Scientist: The target is a DUF2922 domain-containing protein from Schwartzia succinivorans: MTDTLKMTFNLEDGKTTSISLASPKESITAEEVKPVMENIITKEAILVKGQKAVSIKDAVVRTVEEHKLF

The starting binder is a nanobody, numbered sequentially along its chain: QVQLVESGGGLVQPGGSLRLSCAASGSISDLFQVGWYRQAPGEQRESVASMSILMPDTYADSVKGRFTISRDNAKNTVALQMNSLKPEDTAVYYCHALTFGPYGLEHYWGQGTQVTVSS

Here is the predicted structure of the unmutated complex.
């Protein structure tokens, strides 16, 4: 079973981009994720084709479980 | 720019304890990851312990169960509690931080504090 945190940002041009982190903390909360995403925006750490991230869009934890059949 | 200053190193007997502290310029809550590395003479620098806002704490196998990393938001410091110290723990211990910047993840290091475990 694998968990991935996907953080999605709005860019200056209206498009979006995402950063994914493998194996986030168990039971991670919005209060933990939002400040990190705000810091990423404030530090201008995302640049996609010259466009900066300007706001938070969403964050999700995706869990993948595989059941082997053979 | 982040400046990191370690304290709490010293000489201790085997089986003893020490508590290292790292003070950061600015808020430690703004750092993506903080942790401790160590380097003994003639060896490569190695990760000892780390903590992140979004990722689980990590420890080197050689220190699990003996060392605990913690954060003190009121003092704006990161600490490393080192119990059951062994001569093999003798090293210079460095505070380390990762933060986001315009050119990617940025690494910051303290100047180090000596820990000596000796009979």

Where do they meet?

Colleague: At a largely hydrophobic surface between the target's strands and a helix, bordered by loops. The structures are models, and every binding outcome is a prediction drawn from them.

The binder's CDR2 buries Leu54 among target Met7, Leu21, Ile28, Glu32, Val33 and Val36, while binder residues 52 to 54 hydrogen-bond with target Lys25. Phe32 in CDR1 rests on target Leu21 and Val36, and Phe100 in CDR3 on target Ile40 and Ala45. This design is our initial reference, which any better variant replaces.

Scientist: What happens with phenylalanine in place of the binder's Leu54?

Colleague: Predicted binding is much weaker. The variant has no reliable modeled placement, so its contacts are unknown. Leucine is closely surrounded, and a rigid ring may be too bulky there.

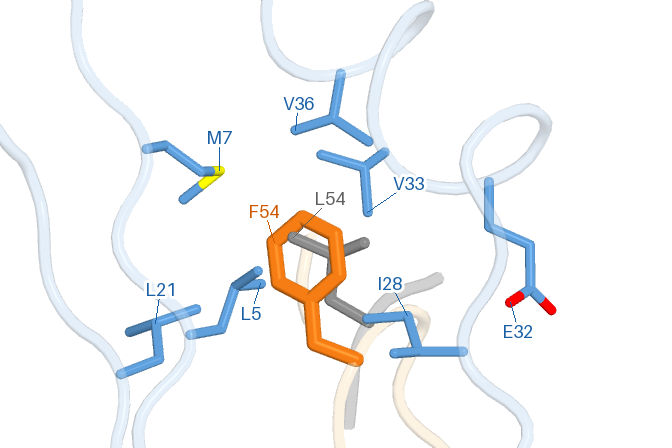
Phenylalanine replacing Leu54 near target Met7, Leu21 and Val36, with the old side chain gray, the new one orange and target residues blue. Only one of the repeated predictions is pictured each time, with dashes for its possible hydrogen bonds; a bond that most other predictions lack is treated as absent in the text.

Scientist: And valine in place of Leu54?

Colleague: That is predicted to destabilize the complex. Valine keeps the backbone bond to target Lys25, touches Ile28 and Val33, and picks up Leu5, but loses Met7, Leu21, Glu32 and Val36. Neighboring binder residues gain contacts, which apparently cannot make up for the shorter side chain.

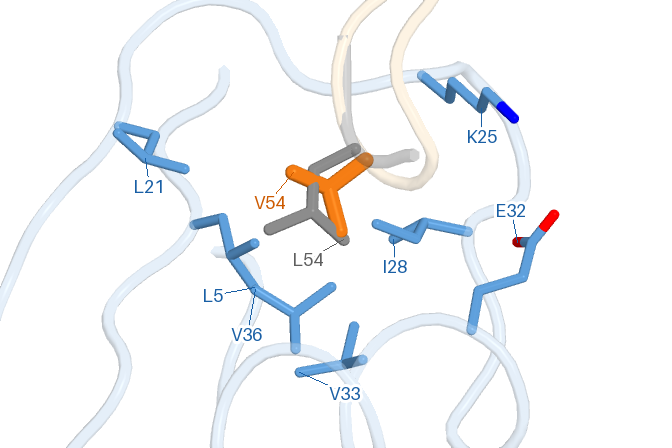
Valine replacing Leu54, with target Leu5, Ile28 and Val33.

Scientist: What about aspartate in place of Ile53, next door?

Colleague: Predicted binding is about the same. Aspartate retains both the hydrogen bond to target Lys25 and the contact with Val36, so hydrophobicity seems optional here. Elsewhere, binder Ser52 loses its bond to Lys25, while binder Asp30 gains a salt bridge to target Lys43 and Phe100 reaches target Ile19.

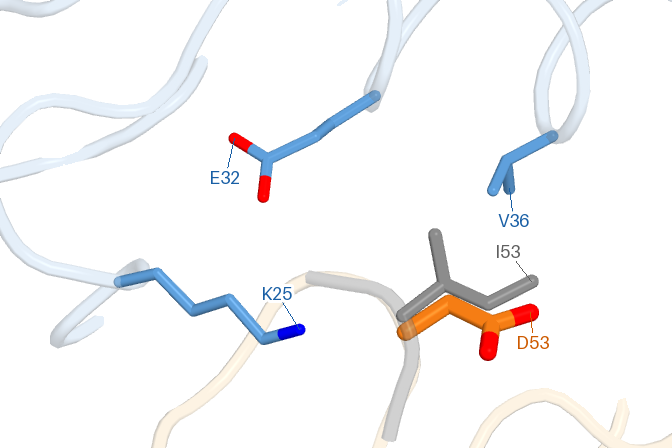
Aspartate replacing Ile53, with target Lys25, Glu32 and Val36.

Scientist: How does glutamine in place of Leu54 fare?

Colleague: The predicted effect is strongly negative, and the model cannot settle on a binding position. Glutamine is near leucine in size, but its amide would probably find few hydrogen-bond partners in this oily pocket.

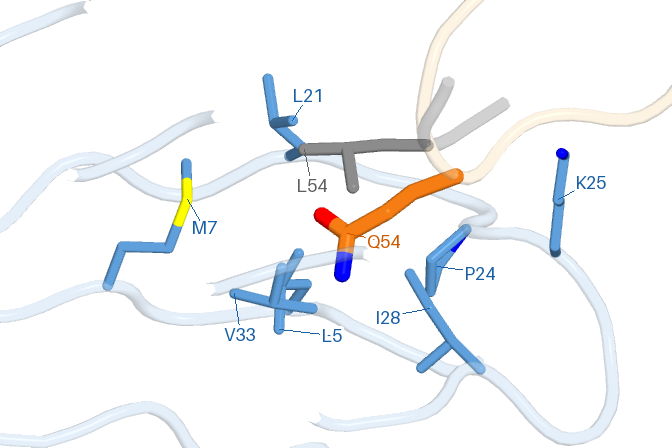
Glutamine replacing Leu54, overlaid on the reference pose near target Leu5, Met7 and Leu21.

Scientist: Valine in place of Ile53?

Colleague: Predicted stability is essentially unchanged. Valine still bonds to target Lys25 and touches Val36, so isoleucine's extra carbon appears to add little.

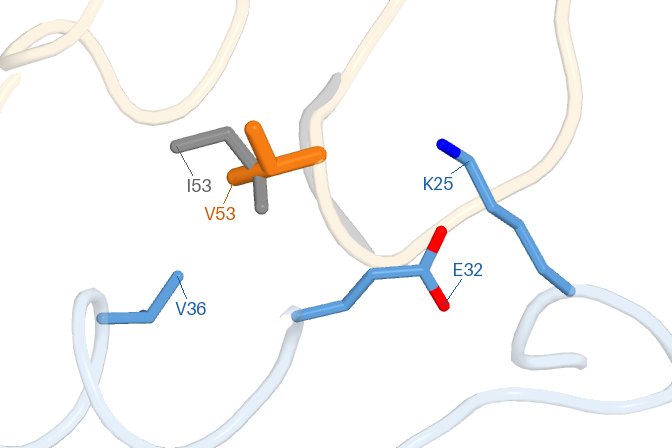
Valine replacing Ile53, with target Lys25, Glu32 and Val36.

Scientist: What does tyrosine in place of Pro56 do?

Colleague: It is predicted to destabilize the complex severely. Proline lies against target Lys25 at the edge of CDR2, whereas the variant yields no trustworthy arrangement. A broad ring may fit poorly beside that target loop, though there are no contacts to confirm this.

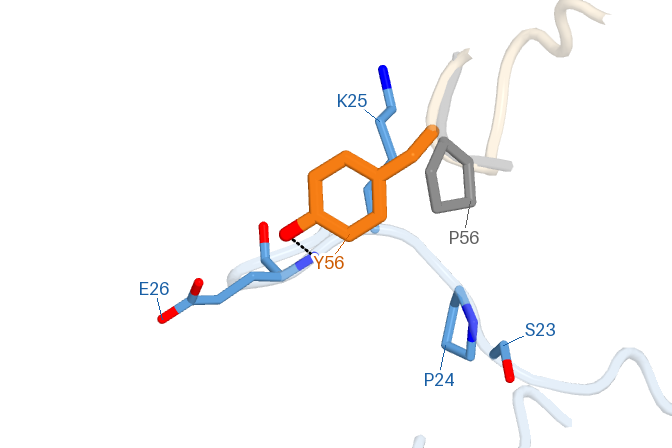
Tyrosine replacing Pro56 beside the target loop from Ser23 to Glu26.

Scientist: In CDR3, what about glycine in place of Phe100?

Colleague: Predicted binding becomes far weaker, with no dependable pose. Glycine removes the ring that covers target Ile40 and Ala45 and makes the loop more flexible. Either change could be costly.

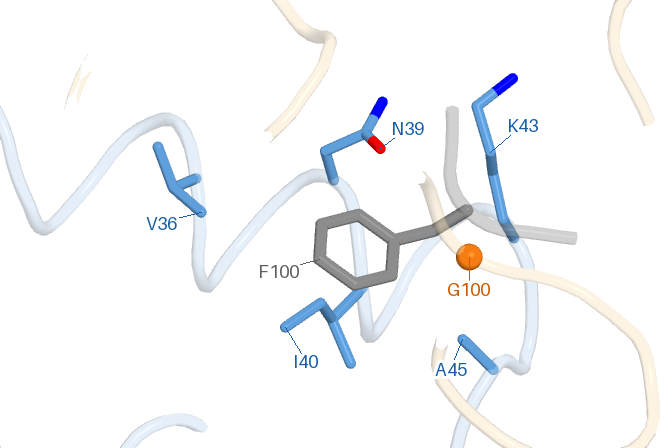
Glycine replacing Phe100, with target Val36, Ile40 and Ala45.

Scientist: And leucine in place of Phe100?

Colleague: Here too the predicted effect is strongly negative and the placement uncertain. Hydrophobicity alone seems insufficient, suggesting that this patch needs the ring's reach or flat face.

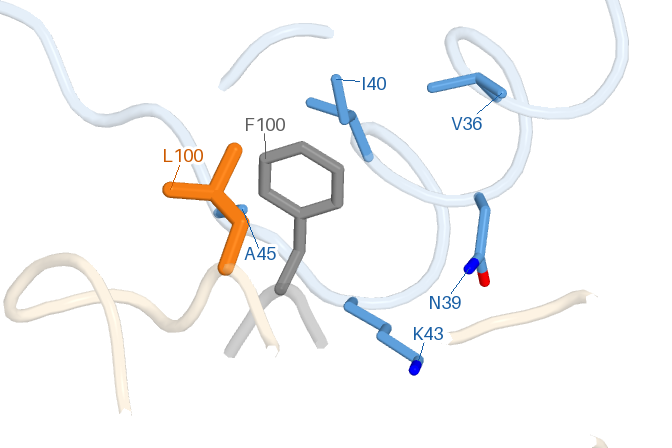
Leucine replacing Phe100, with target Val36, Ile40 and Ala45.

Scientist: Then tyrosine in place of Phe100?

Colleague: Predicted binding is weaker, though by less than with glycine or leucine. The ring leaves target Ile40 and Ala45 and lies against Ile19 instead. Presumably the added hydroxyl does not fit where phenylalanine sits.

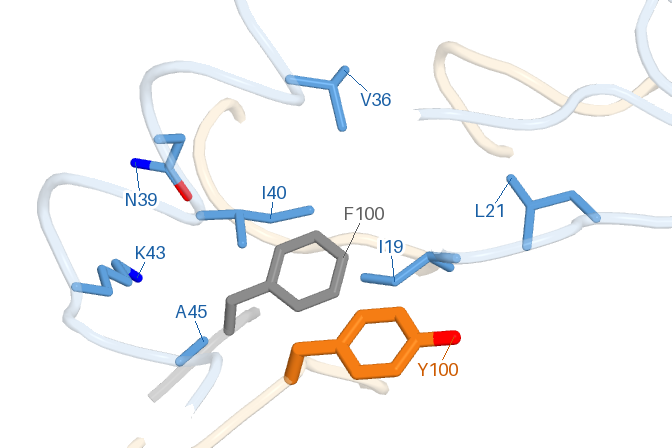
Tyrosine replacing Phe100, with target Ile19, Ile40 and Ala45.

Scientist: Back in CDR2, what about arginine in place of Leu54?

Colleague: This mutation is predicted to destabilize the complex greatly, and no credible pose emerges. The likely problem is forcing a long, charged side chain into leucine's hydrophobic pocket.

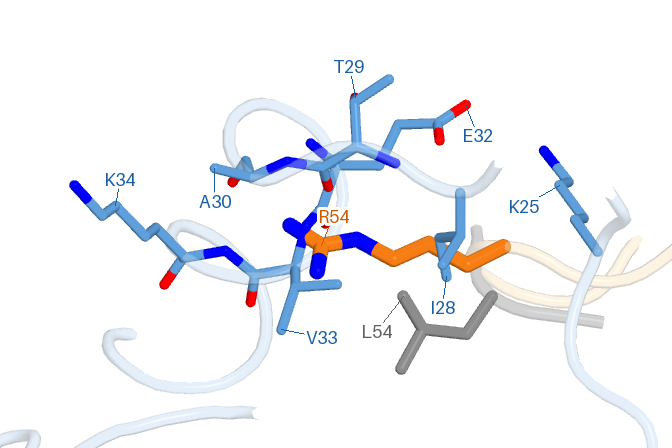
Arginine replacing Leu54, overlaid on the reference pose near target Ile28, Glu32 and Val33.

Scientist: What comes of alanine in place of Gly101?

Colleague: The predicted effect is positive, and this variant becomes the reference. Like glycine, alanine only grazes target Lys43, Glu44 and Ala45. The gains are nearby: binder Phe100 reaches target Asn39, and binder Tyr103 forms a backbone hydrogen bond with target Glu44 and leans on Leu47. Alanine restricts the backbone, so it may hold CDR3 in a shape that suits the target.

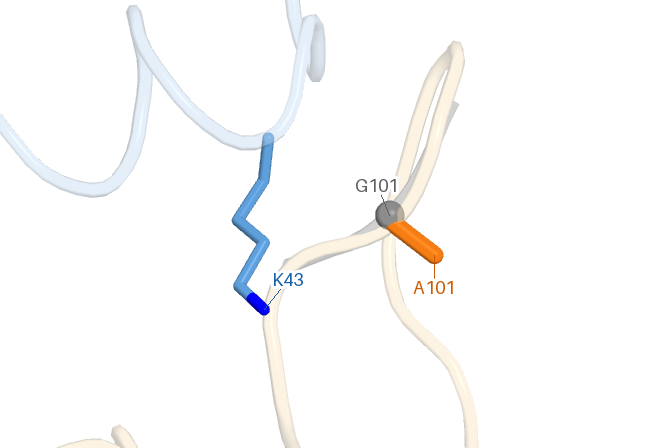
Alanine replacing Gly101 beside target Lys43.

Scientist: With Ala101 carried forward, what about alanine in place of Tyr103?

Colleague: Predicted binding hardly changes, so the reference keeps tyrosine. The contact with target Leu47 disappears, but the backbone bond to Glu44 survives. The ring appears dispensable.

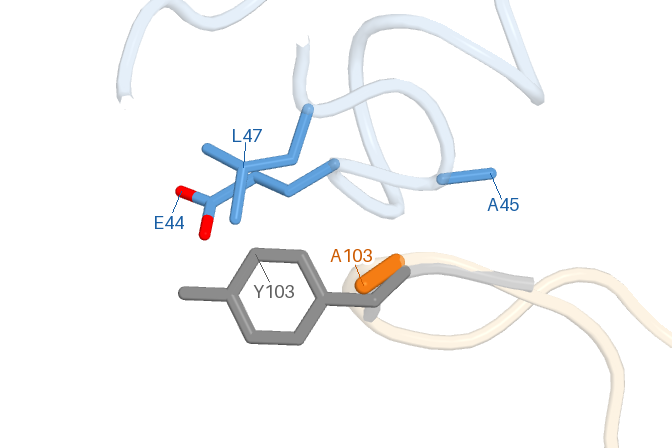
Alanine replacing Tyr103, with target Glu44, Ala45 and Leu47.

Scientist: How does phenylalanine in place of Leu54 do on this background?

Colleague: Predicted binding is again much weaker. This time there is a pose, in which the ring keeps leucine's contacts and adds target Leu5. However, binder Phe32 loses target Val36, and Phe100 loses target Asn39. The extra bulk may be accommodated at the expense of the other loops.

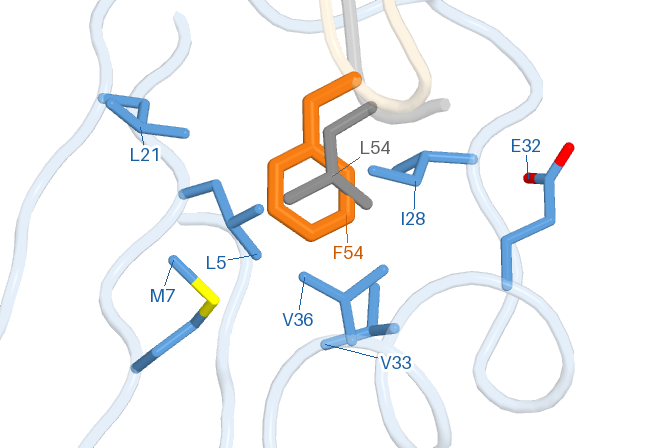
Phenylalanine replacing Leu54, with target Leu5, Met7, Leu21 and Val36.

Scientist: In CDR1, what about asparagine in place of Phe32?

Colleague: The predicted effect is large and negative. Phenylalanine covers target Leu21 and Val36, while the small, polar asparagine makes no lasting contact. Binder Phe100 also shifts from target Val36, Asn39 and Lys43 toward Ile19, suggesting that Phe32 helps position it. A new salt bridge from binder Asp30 to target Lys43 does not rescue the variant.

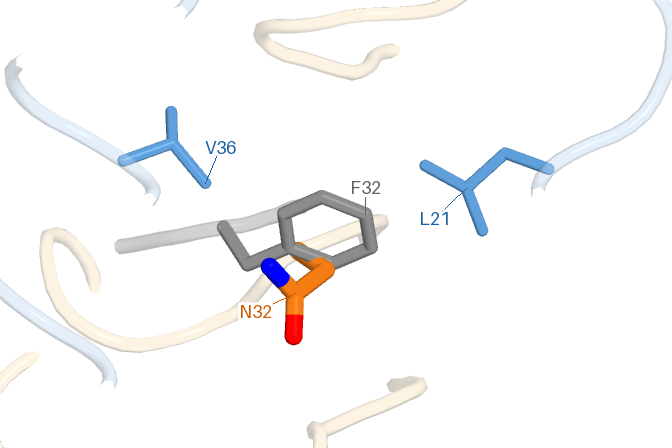
Asparagine replacing Phe32, with target Leu21 and Val36.

Scientist: Leucine in place of Ile53?

Colleague: That is predicted to stabilize the complex, so the reference now carries Leu53 and Ala101. The contacts don't explain the gain. Leucine keeps the same links to target Lys25 and Val36, while binder Phe32 actually loses target Leu21 and Phe100 loses target Asn39.

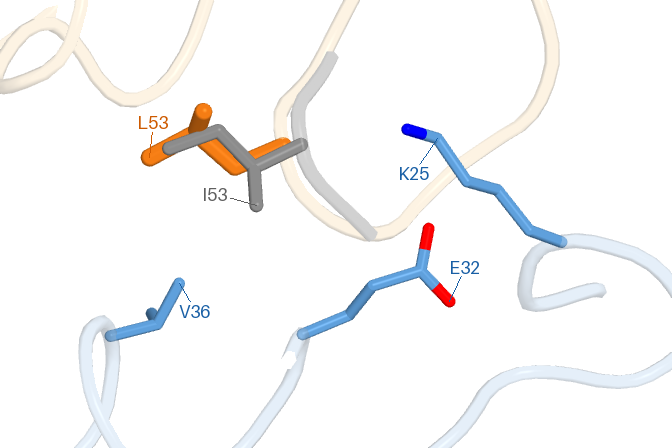
Leucine replacing Ile53, with target Lys25, Glu32 and Val36.

Scientist: What about histidine in place of Phe32?

Colleague: Predicted binding is far weaker. Histidine touches target Leu21 instead of Val36. Binder Phe100 loses target Lys43 and Ala45, and Ser52 loses its bond to target Lys25, although binder Asp30 gains polar links to target Asn39 and Lys43. Together with asparagine, this suggests that a polar side chain suits the spot poorly, even an aromatic one.

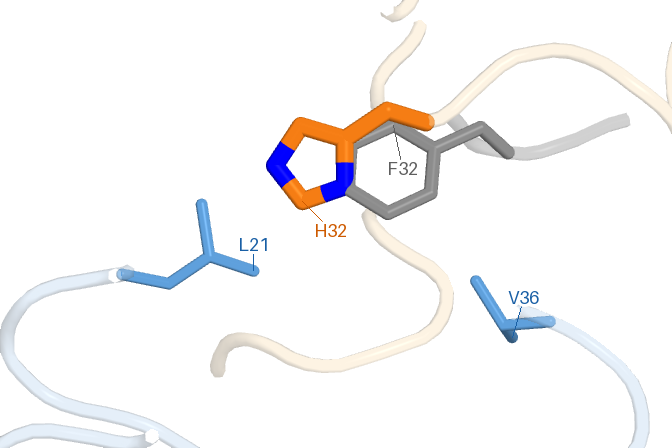
Histidine replacing Phe32, with target Leu21 and Val36.

Scientist: And valine in place of Leu54, now alongside Leu53?

Colleague: It is predicted to destabilize the complex sharply. Valine keeps the backbone bond to target Lys25 and touches Leu5, Ile28 and Val36, but gives up Met7, Leu21 and Val33. In both backgrounds it misses Met7 and Leu21, consistent with an underfilled pocket.

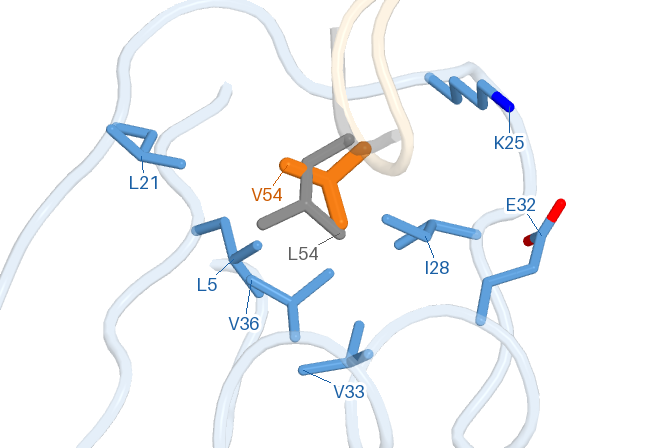
Valine replacing Leu54, with target Leu5, Leu21, Ile28 and Val36.

Scientist: What happens with arginine in place of Pro56?

Colleague: Predicted binding is stronger, and Arg56 joins the reference. Proline's contacts with target Pro24 and Lys25 give way to a backbone hydrogen bond with Ser23. Binder Leu54 also reaches target Leu5, and binder Phe32 and Met55 both meet target Leu21.

Proline lacks a backbone NH, so replacing it may permit that bond and let CDR2 seat more closely. Yet tyrosine has an NH too and fares badly on the starting design, so the side chain or background must also matter. No salt bridge appears for the arginine.

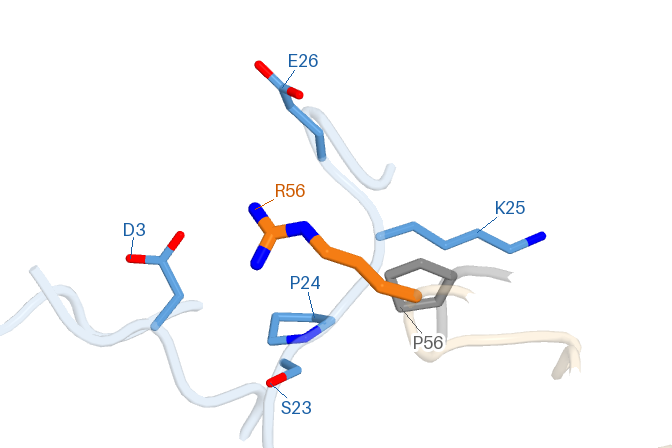
Arginine replacing Pro56, with target Asp3, Ser23, Pro24 and Lys25.

Scientist: And leucine in place of Gly104?

Colleague: The predicted effect is negative, so glycine stays. Its backbone hydrogen-bonds with that of target Ala45, whereas leucine loses the bond and only brushes that residue. The close approach may need glycine's small size or flexibility.

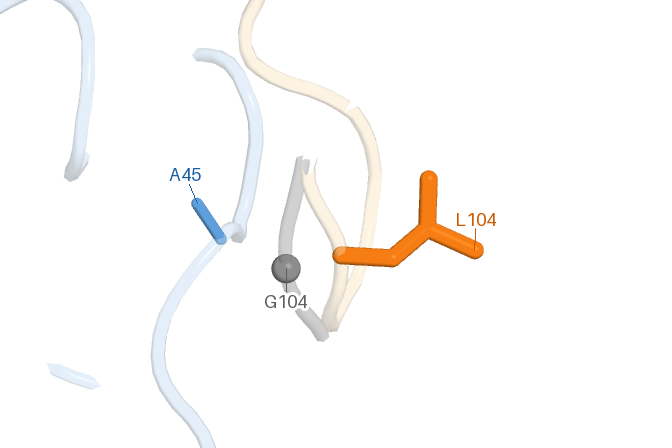
Leucine replacing Gly104 beside target Ala45.

Scientist: Which design is best overall?

Colleague: The one combining Leu53, Arg56 and Ala101. Its modeled interface is confident, and its predicted binding is much stronger than the starting design's.

Its sequence is: QVQLVESGGGLVQPGGSLRLSCAASGSISDLFQVGWYRQAPGEQRESVASMSLLMRDTYADSVKGRFTISRDNAKNTVALQMNSLKPEDTAVYYCHALTFAPYGLEHYWGQGTQVTVSS

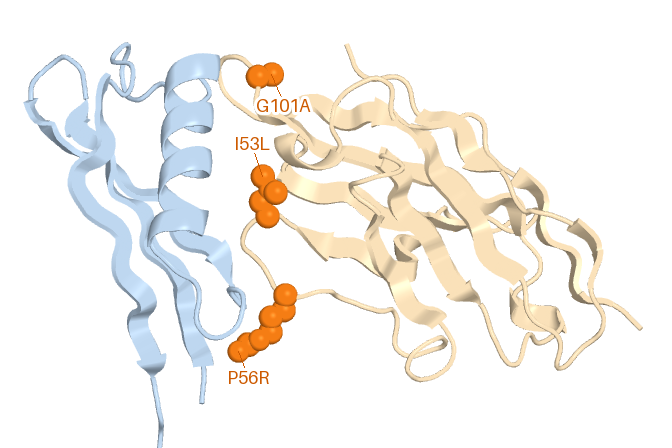
The final complex, with the target pale blue, the binder pale orange and the side chains that differ from the start as orange spheres.

Scientist: So what does this target want from a binder?

Colleague: The predictions favor three closely fitted hydrophobic side chains on the binder. Leu54 fills the pocket of target Leu5, Met7, Leu21, Ile28, Val33 and Val36. Phe32 covers target Leu21 and Val36, and Phe100 spans target Val36, Ile40, Lys43 and Ala45.

Around these, they favor backbone hydrogen bonds, from CDR2 to target Ser23 and Lys25 and from CDR3 to target Glu44 and Ala45. Arginine at binder position 56, alanine at 101 and glycine at 104 suit that arrangement. Position 53 is tolerant, with leucine preferred, and 103 can do without its ring.

They argue against smaller, bulkier or polar residues at 54, polar ones at 32, glycine, leucine or tyrosine at 100, tyrosine at 56 and leucine at 104. Extra contacts at the rim do not appear to compensate for disturbing the hydrophobic core.